The starting design is a 117-residue nanobody that sits against strands and neighbouring loops of its target, a cyanovirin-N domain-containing protein from Marasmiineae. All structures and binding outcomes described here are computed, not measured.

Target sequence: MKSTTTLLASILAFAVGAAVGDNCNVPLIYCGHSLIAKGKYQPQIDQCLFDNNHPTLDNGQSVLFGCIGGTNGVIQFLQDCGTGRCMDNGNGKNDTCF

Starting nanobody: EVQLVESGGGLVQPGGSLRLSCAASGGTSTNYVMGWFRQAPGKEREFVAAINGNSGSAAYADSVKGRFTISADNSKNTAYLQMNSLKPEDTAVYYCAKITVETGFDWGQGTLVTVSS

Backbone model:
């Protein structure tokens, strides 16, 4: 009983932030891995990389994309950080290369 | 500092055409996206078109495909939105944005497009 209450409070705080943004939020910049964690972005990432003639290294997880919106959460290619070099800076902040 | 100046808005009749310009100044990024967004009264701001300045890859909202064309002239740091076959539903304030990893989204002041008979 007591342990369950503590877990629910922690989950609610996290879930409230996550549940608001199924689509990416304009005007934010996201790592590919941040988008994948957020939702089903892999097909959009793949299409975006193809449209920009960019190799599909690590399935685009280390690429920065701009969220430009639309009904399908349209993204645009900005920069490849290099494998493992794209940092998720948290909700409401732009992701960056490092 | 990135600054964006939109121009080319105005009043036009249905079926008409307008060309919007967005001149960017400042900033040092070589990798960027230029975008056009619009906001009609009582509605949320919506995506219209975007172009990657390096690859030339463009994307369009479904409502404008075939009628609007985005382009960029990198030598002038300027993006253009050619709007053809305009409809009353296209009436909005149009905002230019420049998107880079260094500064995120930088917005212009907006230019009003009114399509009315």
């Amino acid at each position: 009983m007591k342990s369950t209450t503590t877990l629910l409070a922690s989950i609610l705080a996290f879930a409230v932030g996550a549940a608001v943004g199924d689509n990416c939020n304009v005007p934010l910049i996201y790592c590919g891995h941040s988008l994948i964690a957020k939702g089903k972005y892999q097909p959009q990432i793949d299409q975006c990389l193809f449209d920009n003639n960019h190799p599909t290294l690590d399935n685009g997880q280390s690429v920065l994309f701009g969220c430009i919106g639309g009904t399908n959460g349209v993204i645009q290619f900005l920069q490849d950080c290099g494998t493992g070099r794209c940092m998720d800076n948290g909700n409401g902040k732009n992701d960056t290369c490092f | 500092e990135v600054q964006l100046v939109e121009s080319g808005g105005g009043l036009v009749q249905p079926g008409g055409s307008l060309r919007l310009s967005c001149a960017a100044s400042g900033g040092t990024s070589t990798n960027y996206v230029m975008g056009w967004f619009r906001q009609a009264p009582g509605k949320e701001r919506e995506f219209v078109a975007a172009i990657n300045g390096n690859s030339g890859s463009a994307a369009y909202a479904d409502s404008v495909k075939g009628r609007f064309t985005i382009s960029a002239d990198n030598s002038k740091n300027t993006a253009y939105l050619q709007m053809n076959s305009l409809k009353p539903e296209d009436t909005a304030v149009y905002y230019c944005a420049k998107i880079t990893v260094e500064t995120g989204f930088d917005w212009g002041q907006g230019t009003l497009v009114t399509v009315s008979s």

Residues are numbered sequentially along each chain, not by an antibody scheme. The binder's Val33, Ile99 and Val101 gather around target Leu78, while its Phe37, Phe47, Phe105 and Trp107 cover target Val26, Pro27, Leu28 and Ile68. Binder Asn52 hydrogen-bonds to the backbone of target Phe77, and binder Ser55 to the target's own Asn52. Each mutant is made from, and compared with, the current lead, meaning the best design so far.

Q: Does A59V, in the binder's CDR2, weaken binding?

A: No, it is predicted to strengthen it. Ala59 only grazes target Val74 and Gln76, whereas valine settles against Val74, and binder Asn52 gains contact with Gln76. The branched side chain probably fills a small hydrophobic gap. This mutant becomes the current lead.

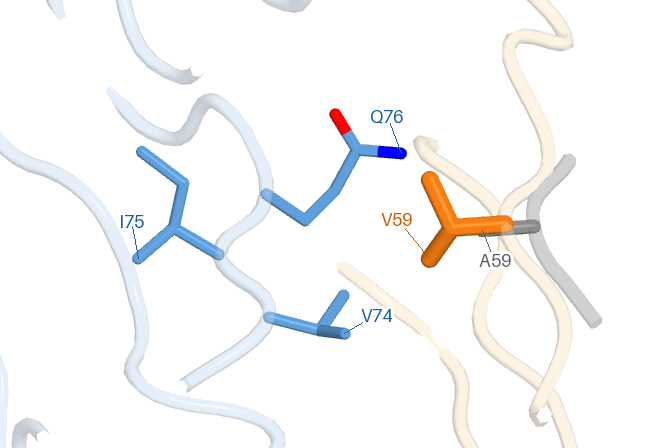
A59V beside target Val74, Ile75 and Gln76, with the old side chain gray, the new one orange and the target's residues blue. Here and below, any dashes link polar atoms that lie close in one sampled model; the discussion ignores those that don't recur across predictions.

Q: What's the predicted effect of F105L, in CDR3, on binding?

A: Negative, and strongly so. Leucine meets target Pro27 just as phenylalanine does, but binder Ile99 loses contact with target Leu78. The contacts explain little of so large a drop, though a flat aromatic ring may support this region better than a branched chain. Phe105 stays.

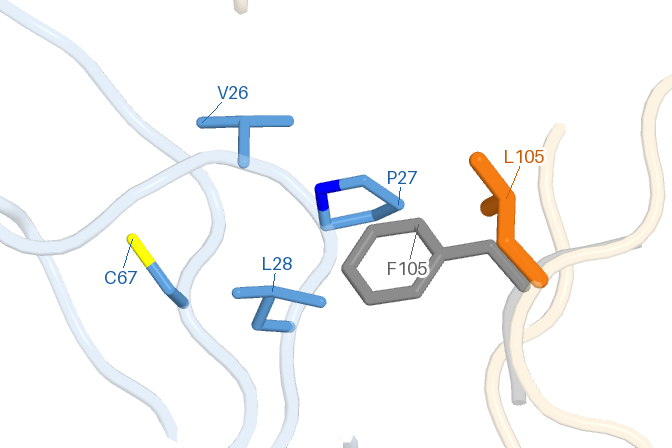
F105L with target Val26, Pro27, Leu28 and Cys67.

Q: Does S57K, in CDR2, weaken or strengthen the association with the target?

A: It weakens it in the model. Ser57 lies against target Asp51 and Asn52 and makes a backbone hydrogen bond to target Gln76. Lysine keeps only the Asp51 contact, and binder Phe47, Ala50 and Asn52 lose their contacts with target Val74, Ile68 and Gln76, respectively. Its length seems to cost more than any attraction to the aspartate repays.

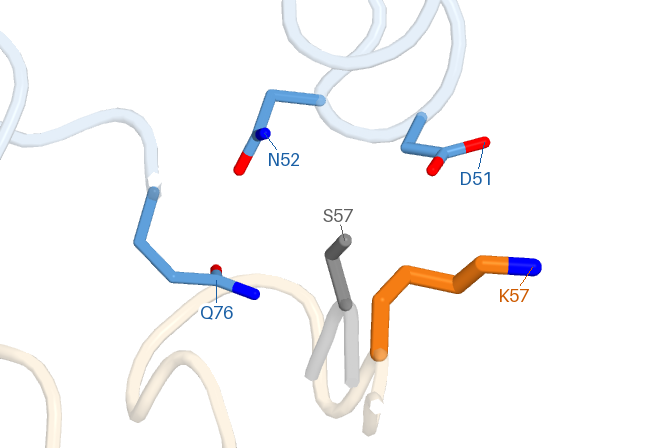
S57K near target Asp51, Asn52 and Gln76.

Q: Verdict on A50L, in CDR2?

A: Highly detrimental, by prediction. Ala50 rests its methyl group on target Ile68, and with leucine there the nanobody cannot be placed reliably on the target. There is probably too little room for a larger side chain, even a hydrophobic one.

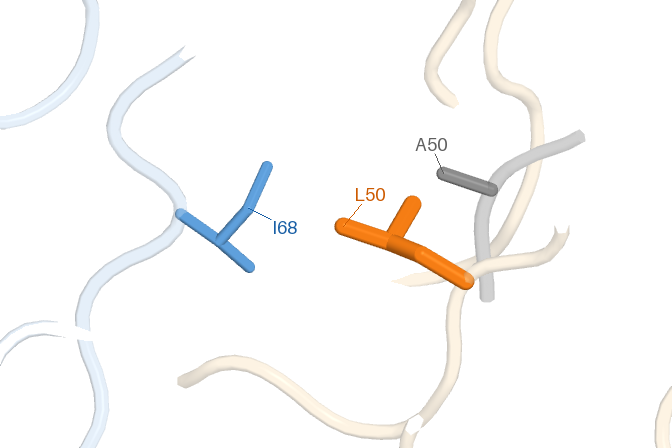
A50L with target Ile68.

Q: Does V101P, in CDR3, leave binding intact?

A: Yes, and it is expected to improve it. Val101 touches target Leu64, Leu78 and Gln79, and proline keeps Leu78 and Gln79. Binder Asn31 also gains contact with Gln79, while binder Val33 loses Leu78. These exchanges do not clearly explain the gain, but proline's ring may hold the loop in a suitable shape. The substitution joins A59V in the current lead.

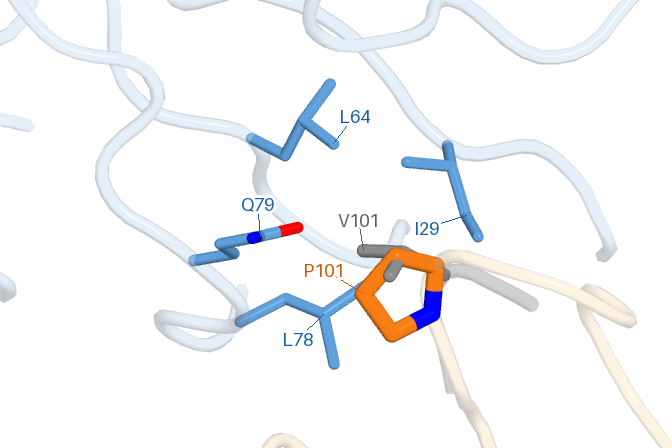
V101P among target Ile29, Leu64, Leu78 and Gln79.

Q: What verdict would you give S57G, in CDR2?

A: Unfavourable; predicted binding goes down. Glycine preserves the backbone hydrogen bond to target Gln76 but gives up serine's contact with target Asp51. Binder Val33 regains target Leu78, while binder Phe47 and Asn52 part from target Gly69 and Gln76, respectively. Removing the side chain may leave the loop too loose.

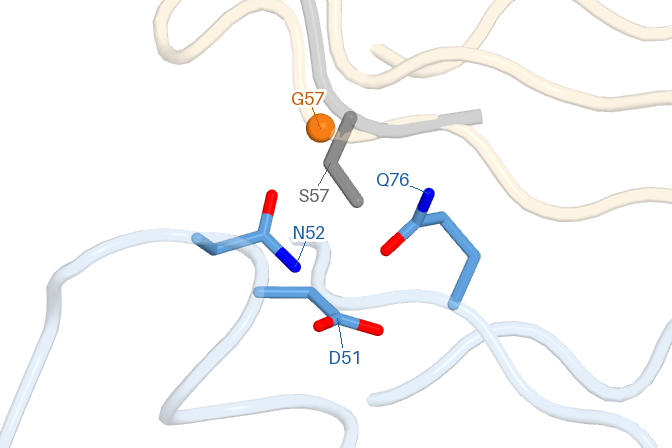
S57G beside target Asp51, Asn52 and Gln76.

Q: Does V33Y, in CDR1, weaken binding?

A: Yes, severely, according to the model. Val33 lies against target Gln76, but the tyrosine mutant has no dependable bound arrangement from which to read contacts. The large ring probably does not fit against this target strand.

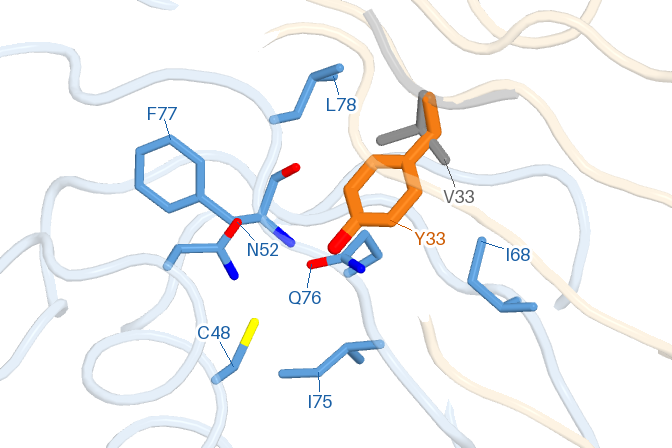
V33Y laid onto the earlier design's pose, with target residues including Ile68, Gln76, Phe77 and Leu78.

Q: What's the computed effect of V33I on binding?

A: Positive. Where valine reaches only target Gln76, isoleucine also reaches Phe77 and Leu78. Binder Phe105 picks up target Val26, although binder Ile99 loses Leu78. An extra carbon appears to extend the nonpolar fit along the strand without crowding it. The current lead now carries V33I, A59V and V101P.

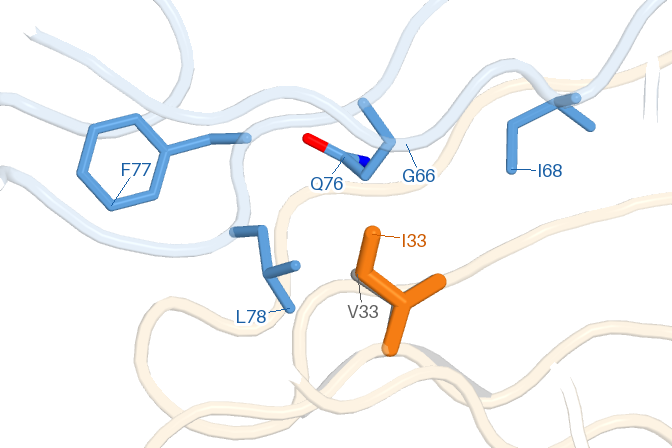
V33I with target Gly66, Ile68, Gln76, Phe77 and Leu78.

Q: Does the I33A mutant weaken or strengthen the association?

A: It greatly weakens the predicted association. Alanine merely brushes target Gln76 and Leu78 and no longer meets Phe77. Other contacts rearrange, with some gains, but the losses include binder Asn52 against Gln76 and binder Pro101 against Leu78. A methyl group is probably too small for the space isoleucine fills.

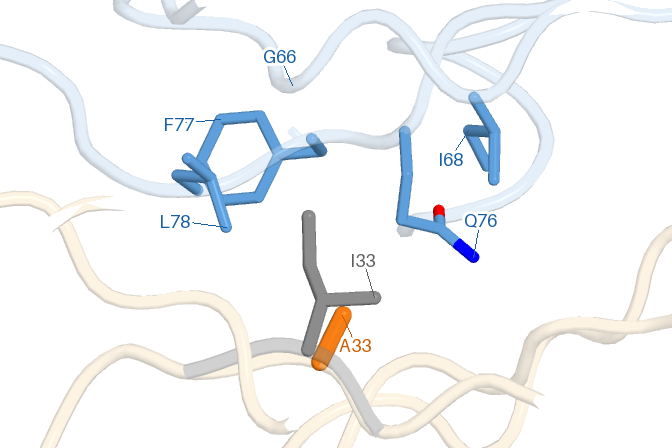
I33A near target Gly66, Ile68, Gln76, Phe77 and Leu78.

Q: Verdict on G104R, in CDR3?

A: Very detrimental in the model. Gly104 skims target Ile29 and Asn94, and arginine retains only a faint touch on Asn94. Binder Phe105 loses target Leu28, and binder Phe47 loses target Gly69. Arginine adds bulk and charge with no evident partner, and the loop may need glycine's backbone freedom.

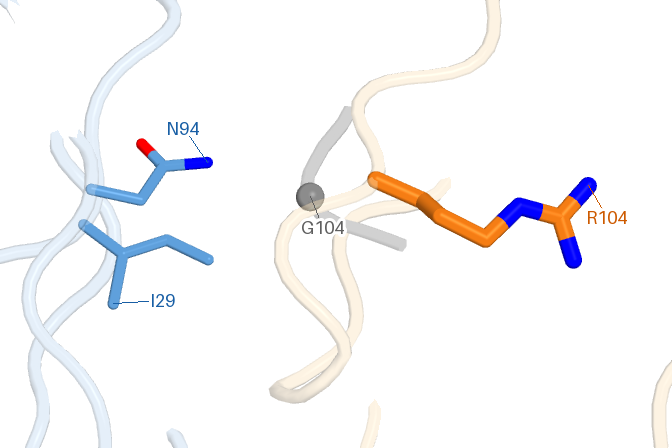
G104R with target Ile29 and Asn94.

Q: Does V59L, in CDR2, leave binding intact?

A: No, it is predicted to impair binding. Leucine trades valine's contact with target Val74 for one with target Gln76, and binder Phe47 comes away from target Gly69. The longer side chain seems to overshoot a hydrophobic spot that alanine hardly reaches and valine fits.

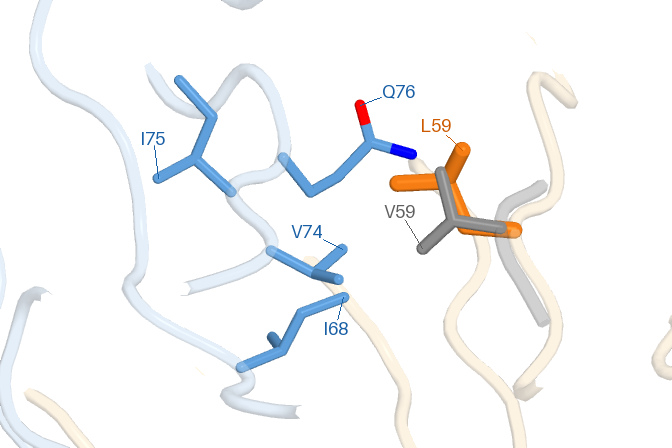
V59L beside target Ile68, Val74, Ile75 and Gln76.

Q: What verdict would you give N52W, in the binder's CDR2?

A: Unfavourable; computed binding goes down sharply. The asparagine leans on target Gln76 and hydrogen-bonds to the backbone of target Phe77. With tryptophan, the model finds no trustworthy placement for the binder. The bulky indole probably crowds the strand and cannot reproduce the amide's hydrogen bond.

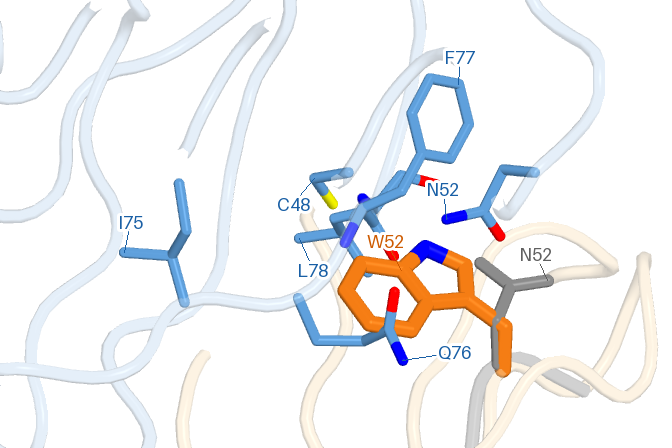
N52W laid onto the earlier design's pose, with target residues including Ile75, Gln76, Phe77 and Leu78.

Q: Does I33S, in CDR1, weaken binding?

A: Yes, the predicted loss is large. Serine touches and hydrogen-bonds to target Gln76 but lacks isoleucine's contacts with Phe77 and Leu78. Binder Ile99 and Phe105 gain some contact, while binder Phe47, Ala50 and Asn52 lose some. A new hydrogen bond apparently cannot replace the nonpolar bulk here.

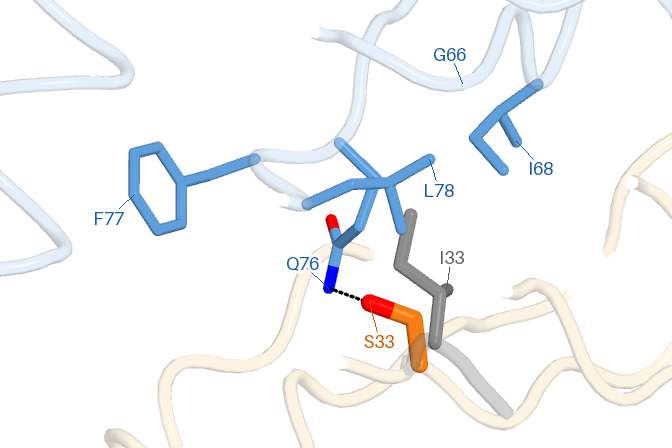
I33S among target Gly66, Ile68, Gln76, Phe77 and Leu78.

Q: What's the modelled effect of A50M, in CDR2?

A: Negative, by a wide margin. Alanine sits against target Ile68, whereas the methionine mutant yields no convincing complex. Methionine is more flexible than leucine yet fares similarly, which suggests that size is the obstacle.

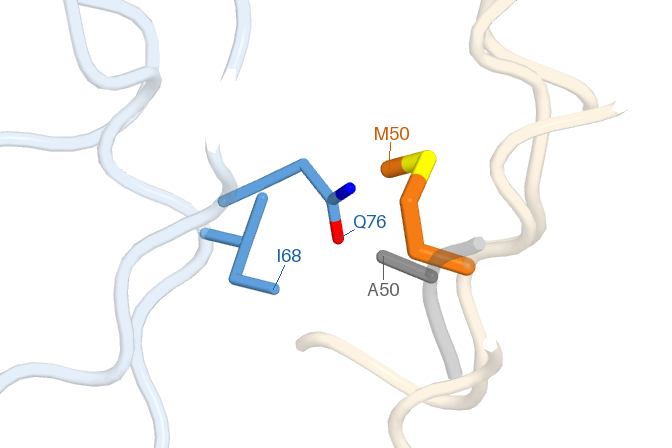
A50M with target Ile68 and Gln76.

Q: Does N31Q, in CDR1, weaken or strengthen the association?

A: It weakens it, by prediction. Glutamine keeps asparagine's contact with target Gln79 and adds a hydrogen bond to the backbone of target Leu78. The contacts do not account for the decline, and Asn31 stays.

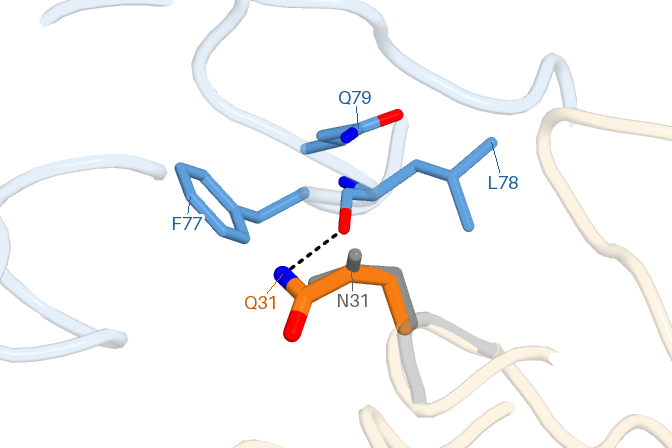
N31Q near target Phe77, Leu78 and Gln79.

Q: Verdict on F105Y, in CDR3?

A: Neutral; expected binding is about the same. Tyrosine keeps phenylalanine's contacts with target Val26 and Pro27, loses Leu28 and hydrogen-bonds to the backbone of target Cys67. Gain and loss may cancel, and the contrast with leucine suggests that the aromatic ring is what matters. The current lead keeps Phe105.

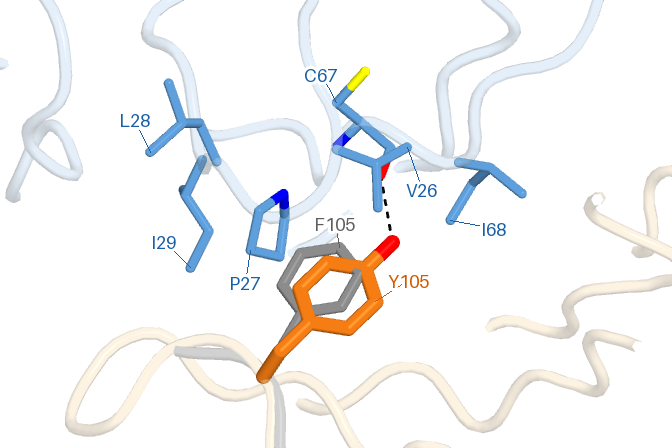
F105Y with target Val26, Pro27, Leu28, Ile29, Cys67 and Ile68.

Q: Which design is best overall?

A: The nanobody carrying V33I, A59V and V101P. It is predicted to bind far better than the starting design, and its interface is modelled with confidence.

Final sequence: EVQLVESGGGLVQPGGSLRLSCAASGGTSTNYIMGWFRQAPGKEREFVAAINGNSGSAVYADSVKGRFTISADNSKNTAYLQMNSLKPEDTAVYYCAKITPETGFDWGQGTLVTVSS

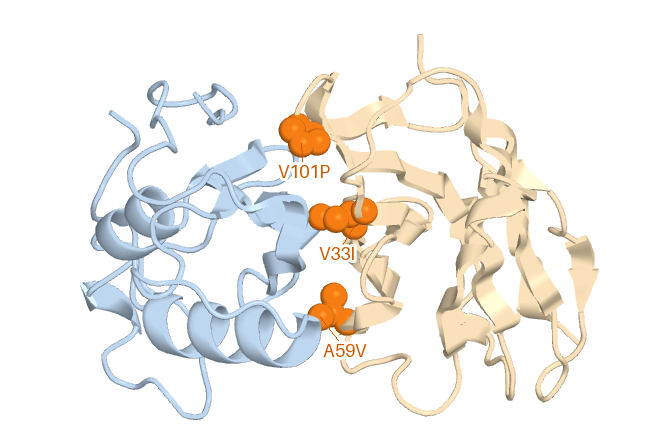
The whole final complex, with the target pale blue, the binder pale orange and the side chains changed by V33I, A59V and V101P as orange spheres.

Q: What does this target want from a binder?

A: The predictions favour closely sized, mostly nonpolar side chains along the target strand from Val74 to Gln79. On the binder, that means valine at 59 against Val74, isoleucine at 33 across Gln76, Phe77 and Leu78, and proline at 101 against Leu78 and Gln79. Both the smaller and the larger residues tried at 33 and 59 do worse.

Around target Ile68, the favoured design has framework Phe37 and Phe47 alongside a small Ala50. Binder Ile99 meets target Ile29, and an aromatic ring at binder 105, either phenylalanine or tyrosine, covers target Val26 and Pro27. Compact polar residues complete the interface: binder Asn52 bonds to the backbone of target Phe77, Ser55 bonds to target Asn52, Ser57 makes a backbone hydrogen bond to target Gln76, and Asn31 rests on target Gln79.

The predictions disfavour bulk at binder positions 50 and 52, lysine or glycine at 57, arginine at 104, leucine at 105 and glutamine at 31. New hydrogen bonds at 31, 33 and 105 come with no computed improvement, so a snug fit appears to be the better guide on this surface.